# Nanobody replacements against a CULT domain

A tryptophan, the bulkiest of side chains, sits on a strand of this site, with two more tryptophans nearby. The target is the CULT domain-containing protein of Emiliania huxleyi, and the binder is a nanobody. All structures and outcomes here were computed, and no affinity was measured.

Target: LVCAQCGSPISTAEELCTERVDTFARAVYAYELDVLDEEAWCYSATNPSDTRFDVARFRLPADAARACRLRFEGVPTAEHSWFPPFLWSMACCERCRSHLGWAFHREGASTPEFVGLILTHL

Starting nanobody: QVQLVETGGGLVQPGGSLKLSCAASGSLFRFFTLGWYRQAPGKQRELVATMTSDGRTNSEDSVKGRFTISRDNAKNTVYLQMNSLKPEDTAVYYCNANLDYGPGLEYWGQGTQVTVSS

Predicted starting complex, target first:
């Protein structure tokens, strides 16, 4: 998968989290979709302004060079998090700064546990 | 976590001009839809102008052609240029920020008084 804006490589099937999360916010519903030739649980999330996002979860790549293709912006916050108890921050393309989704952090963690990437932005 | 601080209000004669500024804290400014609202005594708060994160603007009919919203993402600041001011523009002007993307964050400033009077 690549950034829809600039074509920078972002993720592959290796990082795709296919399993259903146990807990997600009331504004989120889960569904299955074929992503990168894998059946994966995806999530439709609606913000308070009624904007809907279709999100798949990805691990960060173990390779640091690939991991730095995402830029995380903002101080992580629990406010309105779609995947409690995780705190969220913005996840953007490092090359072009296009918004790609959200990074989800455990409190006190130095790196996010996963990113939720907007399928239409990839 | 985001604080919005308005400046630039004051007393001005009819036909005069003012430029309001709203400085925001934090690193998410470029993702916000920014807005100016106003509230006159005894009235409901009303929209004056908005600008989306990608630069699209909208303004109330009564201020079109007189008020211009602009933003400077490098300075985390949104502006309202107010020209041809009328007594009916007298109000407290509030800065508003809404996150365009994500679970939803909304912030309001404390307001700045604009008084248009001879």
């Amino acid at each position: 998968l690549v950034c829809a804006q600039c074509g920078s490589p972002i993720s592959t099937a290796e990082e795709l989290c296919t399993e259903r999360v146990d807990t997600f916010a009331r504004a989120v519903y889960a569904y299955e979709l074929d992503v990168l030739d894998e059946e994966a649980w995806c999530y439709s999330a609606t913000n308070p302004s009624d904007t809907r996002f279709d999100v798949a979860r990805f691990r960060l790549p173990a390779d640091a060079a690939r991991a730095c293709r995402l830029r995380f912006e903002g101080v992580p916050t629990a406010e309105h998090s779609w995947f409690p108890p995780f705190l969220w921050s913005m996840a953007c393309c490092e090359r072009c700064r296009s918004h790609l989704g959200w990074a989800f952090h455990r409190e006190g963690a130095s790196t996010p546990e996963f990113v939720g990437l907007i399928l239409t932005h990839l | 976590q985001v604080q919005l601080v308005e400046t630039g209000g004051g007393l001005v004669q009819p036909g005069g001009s003012l430029k309001l500024s709203c400085a925001a804290s934090g690193s998410l400014f470029r993702f916000f839809t920014l807005g100016w609202y106003r509230q006159a005594p005894g009235k409901q708060r009303e929209l004056v102008a908005t600008m989306t994160s990608d630069g699209r603007t909208n303004s109330e009919d009564s201020v079109k052609g007189r008020f211009t919203i602009s933003r400077d993402n490098a300075k985390n600041t949104v502006y309202l240029q107010m020209n041809s001011l009328k007594p009916e523009d007298t109000a407290v002007y509030y800065c508003n920020a809404n996150l365009d993307y994500g679970p939803g964050l909304e912030y309001w400033g404390q307001g700045t008084q604009v008084t248009v009077s001879s």

Numbering is sequential along each chain, without an antibody scheme. Each trial altered the incumbent, the best design up to that point, and was compared with it.

## 1. R30N and L99V

In the binder's CDR1 loop, Arg30 formed a salt bridge with target Glu73 and hydrogen-bonded to the backbone of target Arg97. In CDR3, Leu99 rested against target Trp88. Together, R30N and L99V scored far below the incumbent. No reliable binding arrangement emerged, so the lost charge and the shortened hydrophobic side chain both remained suspects.

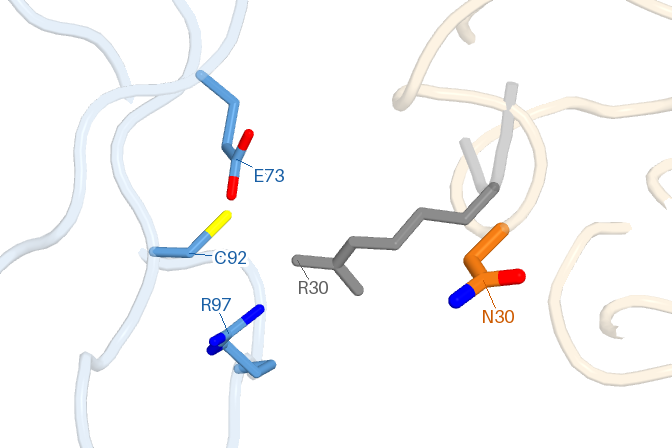
R30N near target Glu73 and Arg97, with the old side chain gray, the new one orange and target residues blue. In every panel, a dashed line is a polar contact in that particular model; the discussion ignores those that don't recur across predictions.

## 2. F31W and G104N

Binder Phe31, in CDR1, lay against target Glu73, Met90 and Cys92, while CDR3's Gly104 only grazed target Asn47, Pro48 and His80. F31W with G104N left the modelled interaction about unchanged, and the incumbent stayed. Trp31 added a hydrogen bond to Glu73 and reached target His99, and Asn104 met Pro48. Losses elsewhere, including Arg30's hydrogen bond to the target backbone, may have offset these gains.

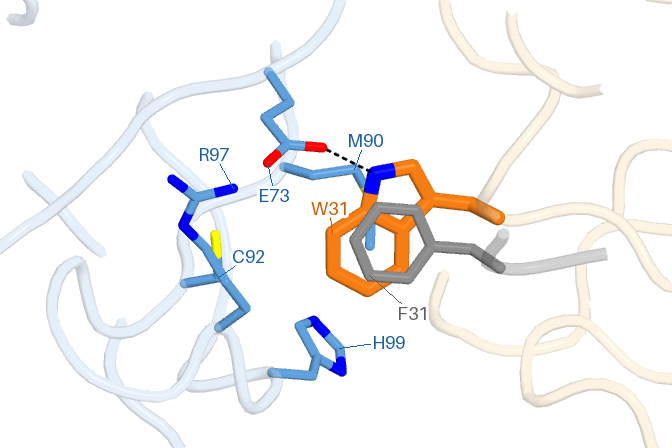
F31W beside target Glu73, Met90, Cys92 and His99.

## 3. F31W

F31W was next tried alone, at the same patch of target Glu73, Met90 and Cys92. The modelled interaction got stronger, and this design became the incumbent. Tryptophan kept those contacts, extended to target His99 and hydrogen-bonded to Glu73. Its larger ring carries an NH donor that phenylalanine lacks, which probably suited this partly greasy, partly acidic surface.

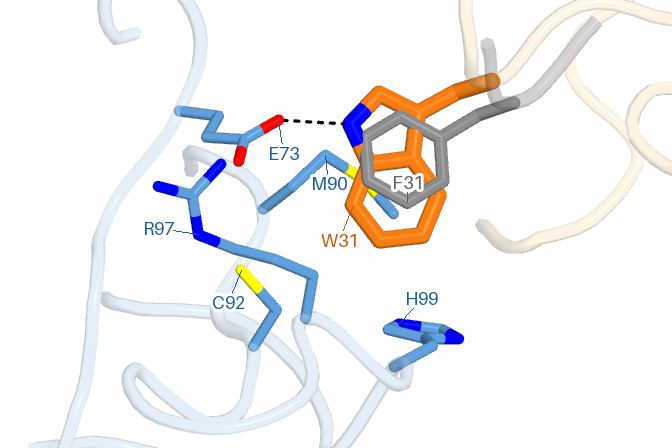
F31W among target Glu73, Met90, Cys92 and His99.

## 4. L99P

L99P replaced the binder leucine lying against target Trp88. It was predicted to be very harmful, and the model could not place the nanobody with confidence. Proline has less reach and restricts the backbone, so it may have spoiled both the packing and the shape of CDR3.

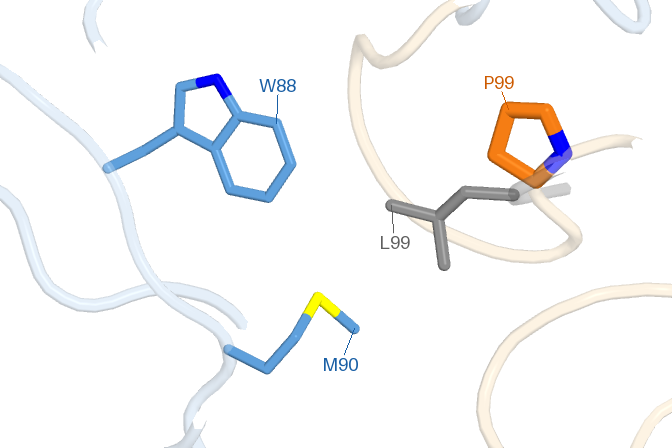
L99P near target Trp88 and Met90.

## 5. P103S

Before P103S, the binder's CDR3 proline nestled among target His80, Trp82 and Trp88. The variant was a much poorer predicted binder, with no dependable docking. Proline's rigid, nonpolar ring fits well against aromatic faces, and a small, polar serine probably could not fill that role.

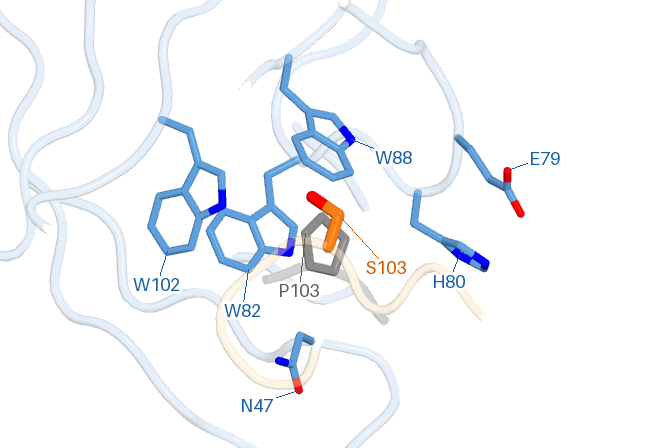
P103S amid target His80, Trp82, Trp88 and Trp102.

## 6. L99Y and G102I

L99Y changed the binder's contact with target Trp88, and G102I changed a CDR3 glycine whose backbone hydrogen-bonded to target Asn47. The pair scored far below the incumbent, leaving the complex uncertain. Both replacements added bulk, so crowding was plausible, though neither could be singled out.

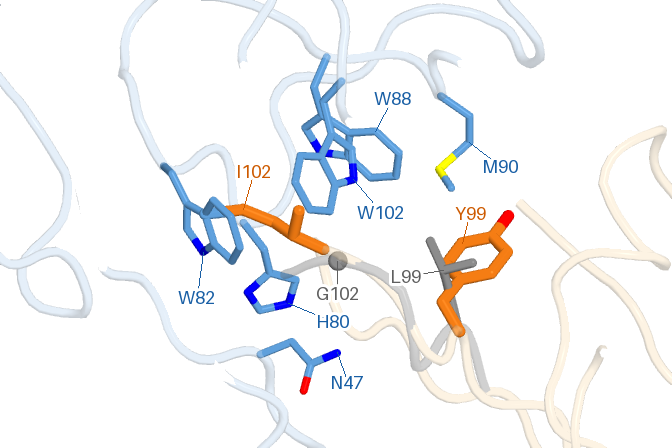
G102I and L99Y near target Asn47, Trp82, Trp88 and Met90.

## 7. S27N and R30I

In CDR1, Ser27 hydrogen-bonded to the backbone of target Gly74, and Arg30 held target Glu73 and the Arg97 backbone. With S27N and R30I, the modelled interaction got weaker. Asn27 found a substitute backbone bond at target Val75, but Ile30 scarcely reached Glu73. The missing salt bridge was a likely cost, although this trial did not isolate it.

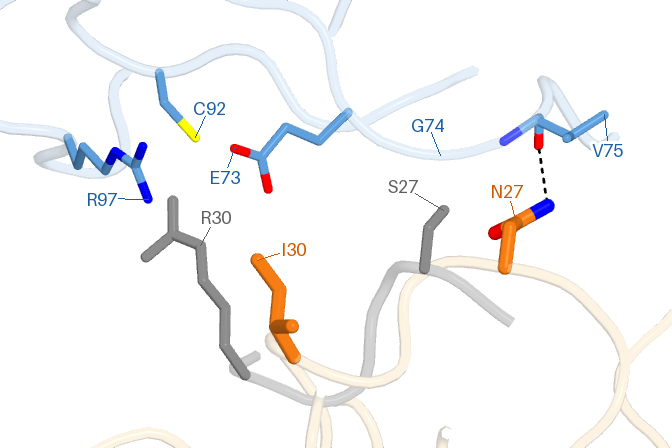
S27N and R30I beside target Glu73, Gly74, Val75 and Arg97.

## 8. W31Q and Y107Q

Binder Trp31 covered target Glu73, Met90, Cys92 and His99, whereas CDR3's Tyr107 only brushed target Glu79. W31Q plus Y107Q made a far poorer predicted binder that the model could not dock reliably. Glutamine can donate hydrogen bonds but has no broad ring, which may have mattered at position 31; Y107Q could also have contributed.

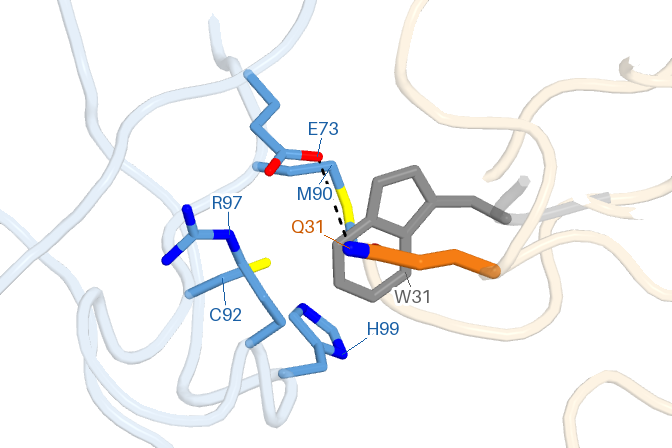
W31Q facing target Glu73, Met90, Cys92 and His99.

## 9. S27A and G102E

S27A removed the binder hydroxyl at the backbone of target Gly74, and G102E replaced the glycine bonded to target Asn47. The combination was predicted to be very harmful, with no trustworthy complex. Glutamate may have been too large or too charged for this aromatic neighbourhood, but the serine's loss could not be discounted.

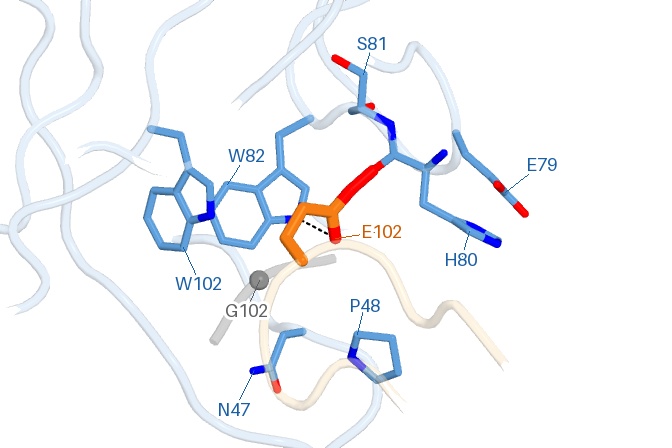
G102E near target Asn47, Glu79, His80 and Trp82.

## 10. W31F and N98R

W31F restored the starting residue opposite target Glu73 and Met90, and N98R changed a CDR3 asparagine with no steady target contact. The design scored about level with the incumbent, which was retained. Phe31 lacked the Glu73 hydrogen bond and target His99 contact, and Arg98 only skimmed target Ser49. A new bond from binder Tyr107 to target Glu79 may have helped compensate.

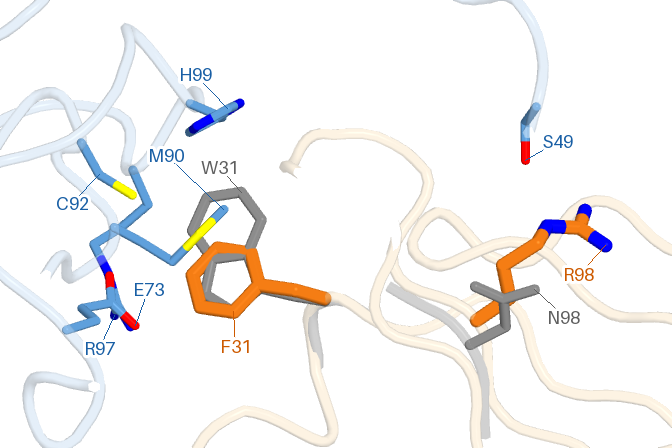
W31F and N98R with target Ser49, Glu73, Met90 and His99.

## 11. L99I

L99I exchanged the binder leucine on target Trp88 for its isomer. The modelled interaction weakened. Ile99 lost Trp88 and only grazed target Asn47. Isoleucine is similarly hydrophobic but branches nearer the backbone, so shape seemed to matter, consistent with the trials containing valine, proline or tyrosine here.

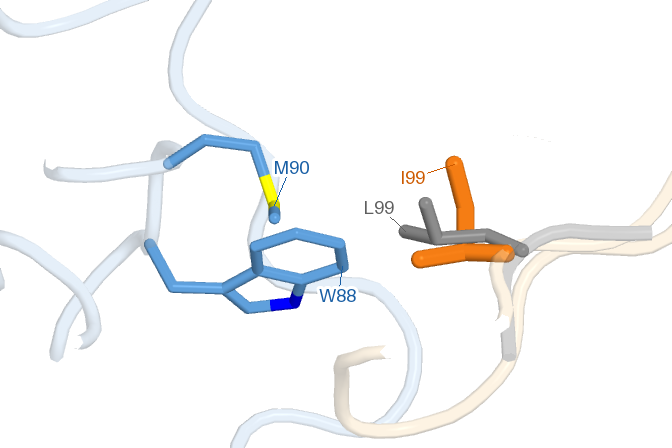
L99I near target Trp88 and Met90.

## 12. G104S and L105E

In CDR3, Gly104 lightly touched target Pro48 and His80, and Leu105 packed against target Glu79 and Trp88. G104S with L105E gave a poorer predicted binder. Ser104 added little contact, while Glu105 left Trp88 for His80 and sat close to Glu79. Repulsion between the glutamates and lost hydrophobic packing were plausible causes.

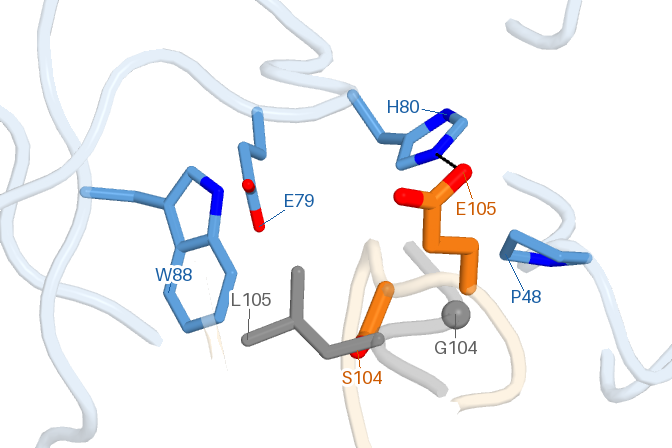
L105E and G104S near target Pro48, Glu79, His80 and Trp88.

## 13. N58K and Y101Q

Binder Asn58, in CDR2, had no lasting target contact; CDR3's Tyr101 leaned on target His99 and made a backbone hydrogen bond to target Trp102. N58K with Y101Q scored above the incumbent, and both were carried forward. Lys58 made no steady contact either. Gln101 kept the backbone bond but lost His99, and binder Pro103 gained packing against Trp102. The loop may have settled better, but the contacts did not show which replacement helped.

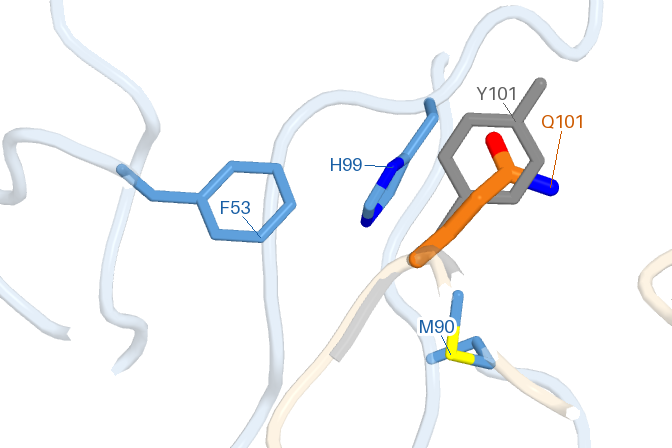
Y101Q near target Phe53, Met90 and His99.

## 14. L105W

Binder Leu105 now lay against target Thr77, Glu79 and Trp88. L105W was predicted to be harmful. The tryptophan packed against target Pro48 instead, and binder Leu99 lost target Met90, costs that new hydrogen bonds elsewhere apparently did not repay. As with glutamate, the Trp88 contact vanished, suggesting that leucine fitted this space particularly well.

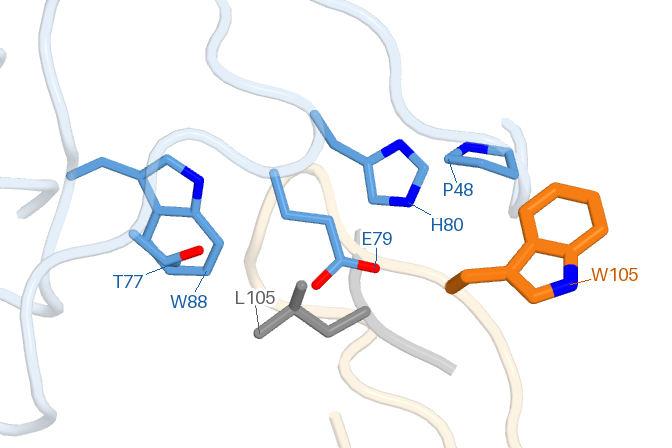
L105W among target Pro48, Thr77, Glu79 and Trp88.

## 15. D100Q and G102Y

Binder Asp100 and Gly102 both hydrogen-bonded to target Asn47 through their backbones. After D100Q and G102Y, the modelled interaction got much weaker and no convincing arrangement remained. Every Gly102 replacement had ended this way, hinting at little room or a need for glycine's flexibility, though each came with a second change.

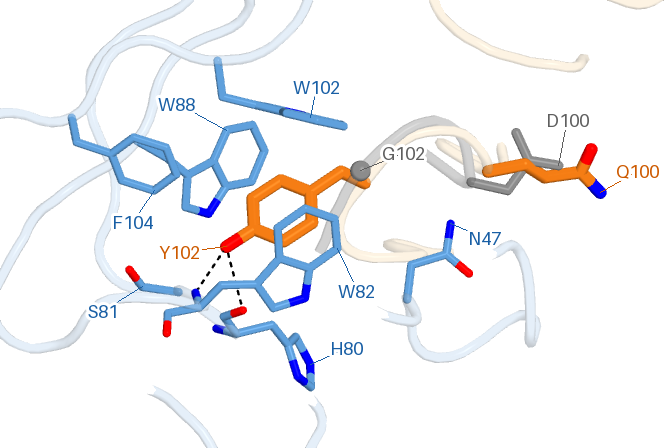
G102Y and D100Q near target Asn47, His80, Trp82 and Trp102.

## 16. N98L and G104N

Binder Asn98 just reached target Ser49, and Gly104 made glancing contact with target Pro48, Glu79, His80 and Trp88. N98L with G104N produced a better predicted binder, which became the incumbent. Leu98 remained marginal, while Asn104 hydrogen-bonded to target Asn47 and Ser49 and packed against Pro48. Those bonds were absent in trial 2, where adding G104N appeared to cancel the benefit of F31W. Any value of Asn104 therefore probably depended on its neighbours, possibly including Leu98.

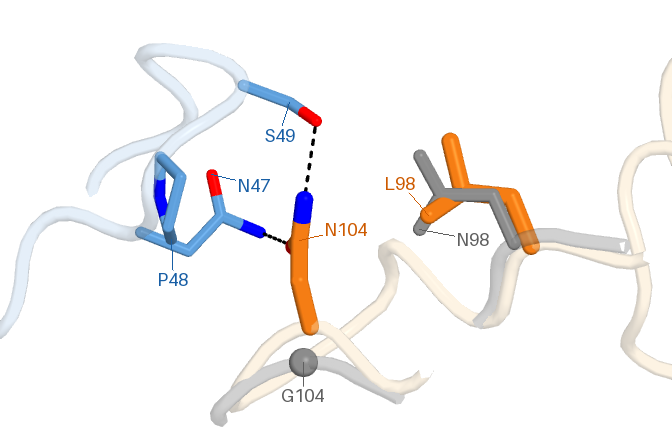
G104N and N98L beside target Asn47, Pro48 and Ser49.

## What the target wants

The best design came from trial 16 and carried F31W, N58K, N98L, Y101Q and G104N. It scored far above the start, with moderate confidence in its predicted interface.

Final nanobody: QVQLVETGGGLVQPGGSLKLSCAASGSLFRWFTLGWYRQAPGKQRELVATMTSDGRTKSEDSVKGRFTISRDNAKNTVYLQMNSLKPEDTAVYYCNALLDQGPNLEYWGQGTQVTVSS

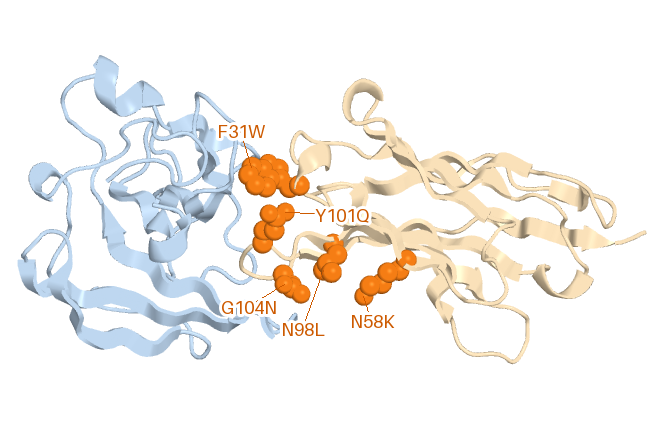
The final complex, with the target pale blue, the binder pale orange and side chains differing from the start as orange spheres.

In CDR1, the predictions favor an aromatic residue at position 31, preferably tryptophan, over target Glu73, Met90, Cys92 and His99. Less directly, they support Arg30 for its salt bridge to Glu73 and Ser27 for its bond to the Gly74 backbone.

In CDR3, they favor Pro103 among target His80, Trp82 and Trp88, with leucines at 99 and 105 also packing against Trp88. Binder positions 100 to 102 supply backbone bonds to target Asn47 and Trp102, with glycine apparently preferred at 102 and no ring required at 101. Asn104 can engage target Asn47 and Ser49 in a suitable loop.

The predictions argue against reshaping Leu99, putting serine at 103 or enlarging Leu105. On the evidence of paired replacements, they also discourage bulk at 102 and a negative charge at 105, beside target Glu79.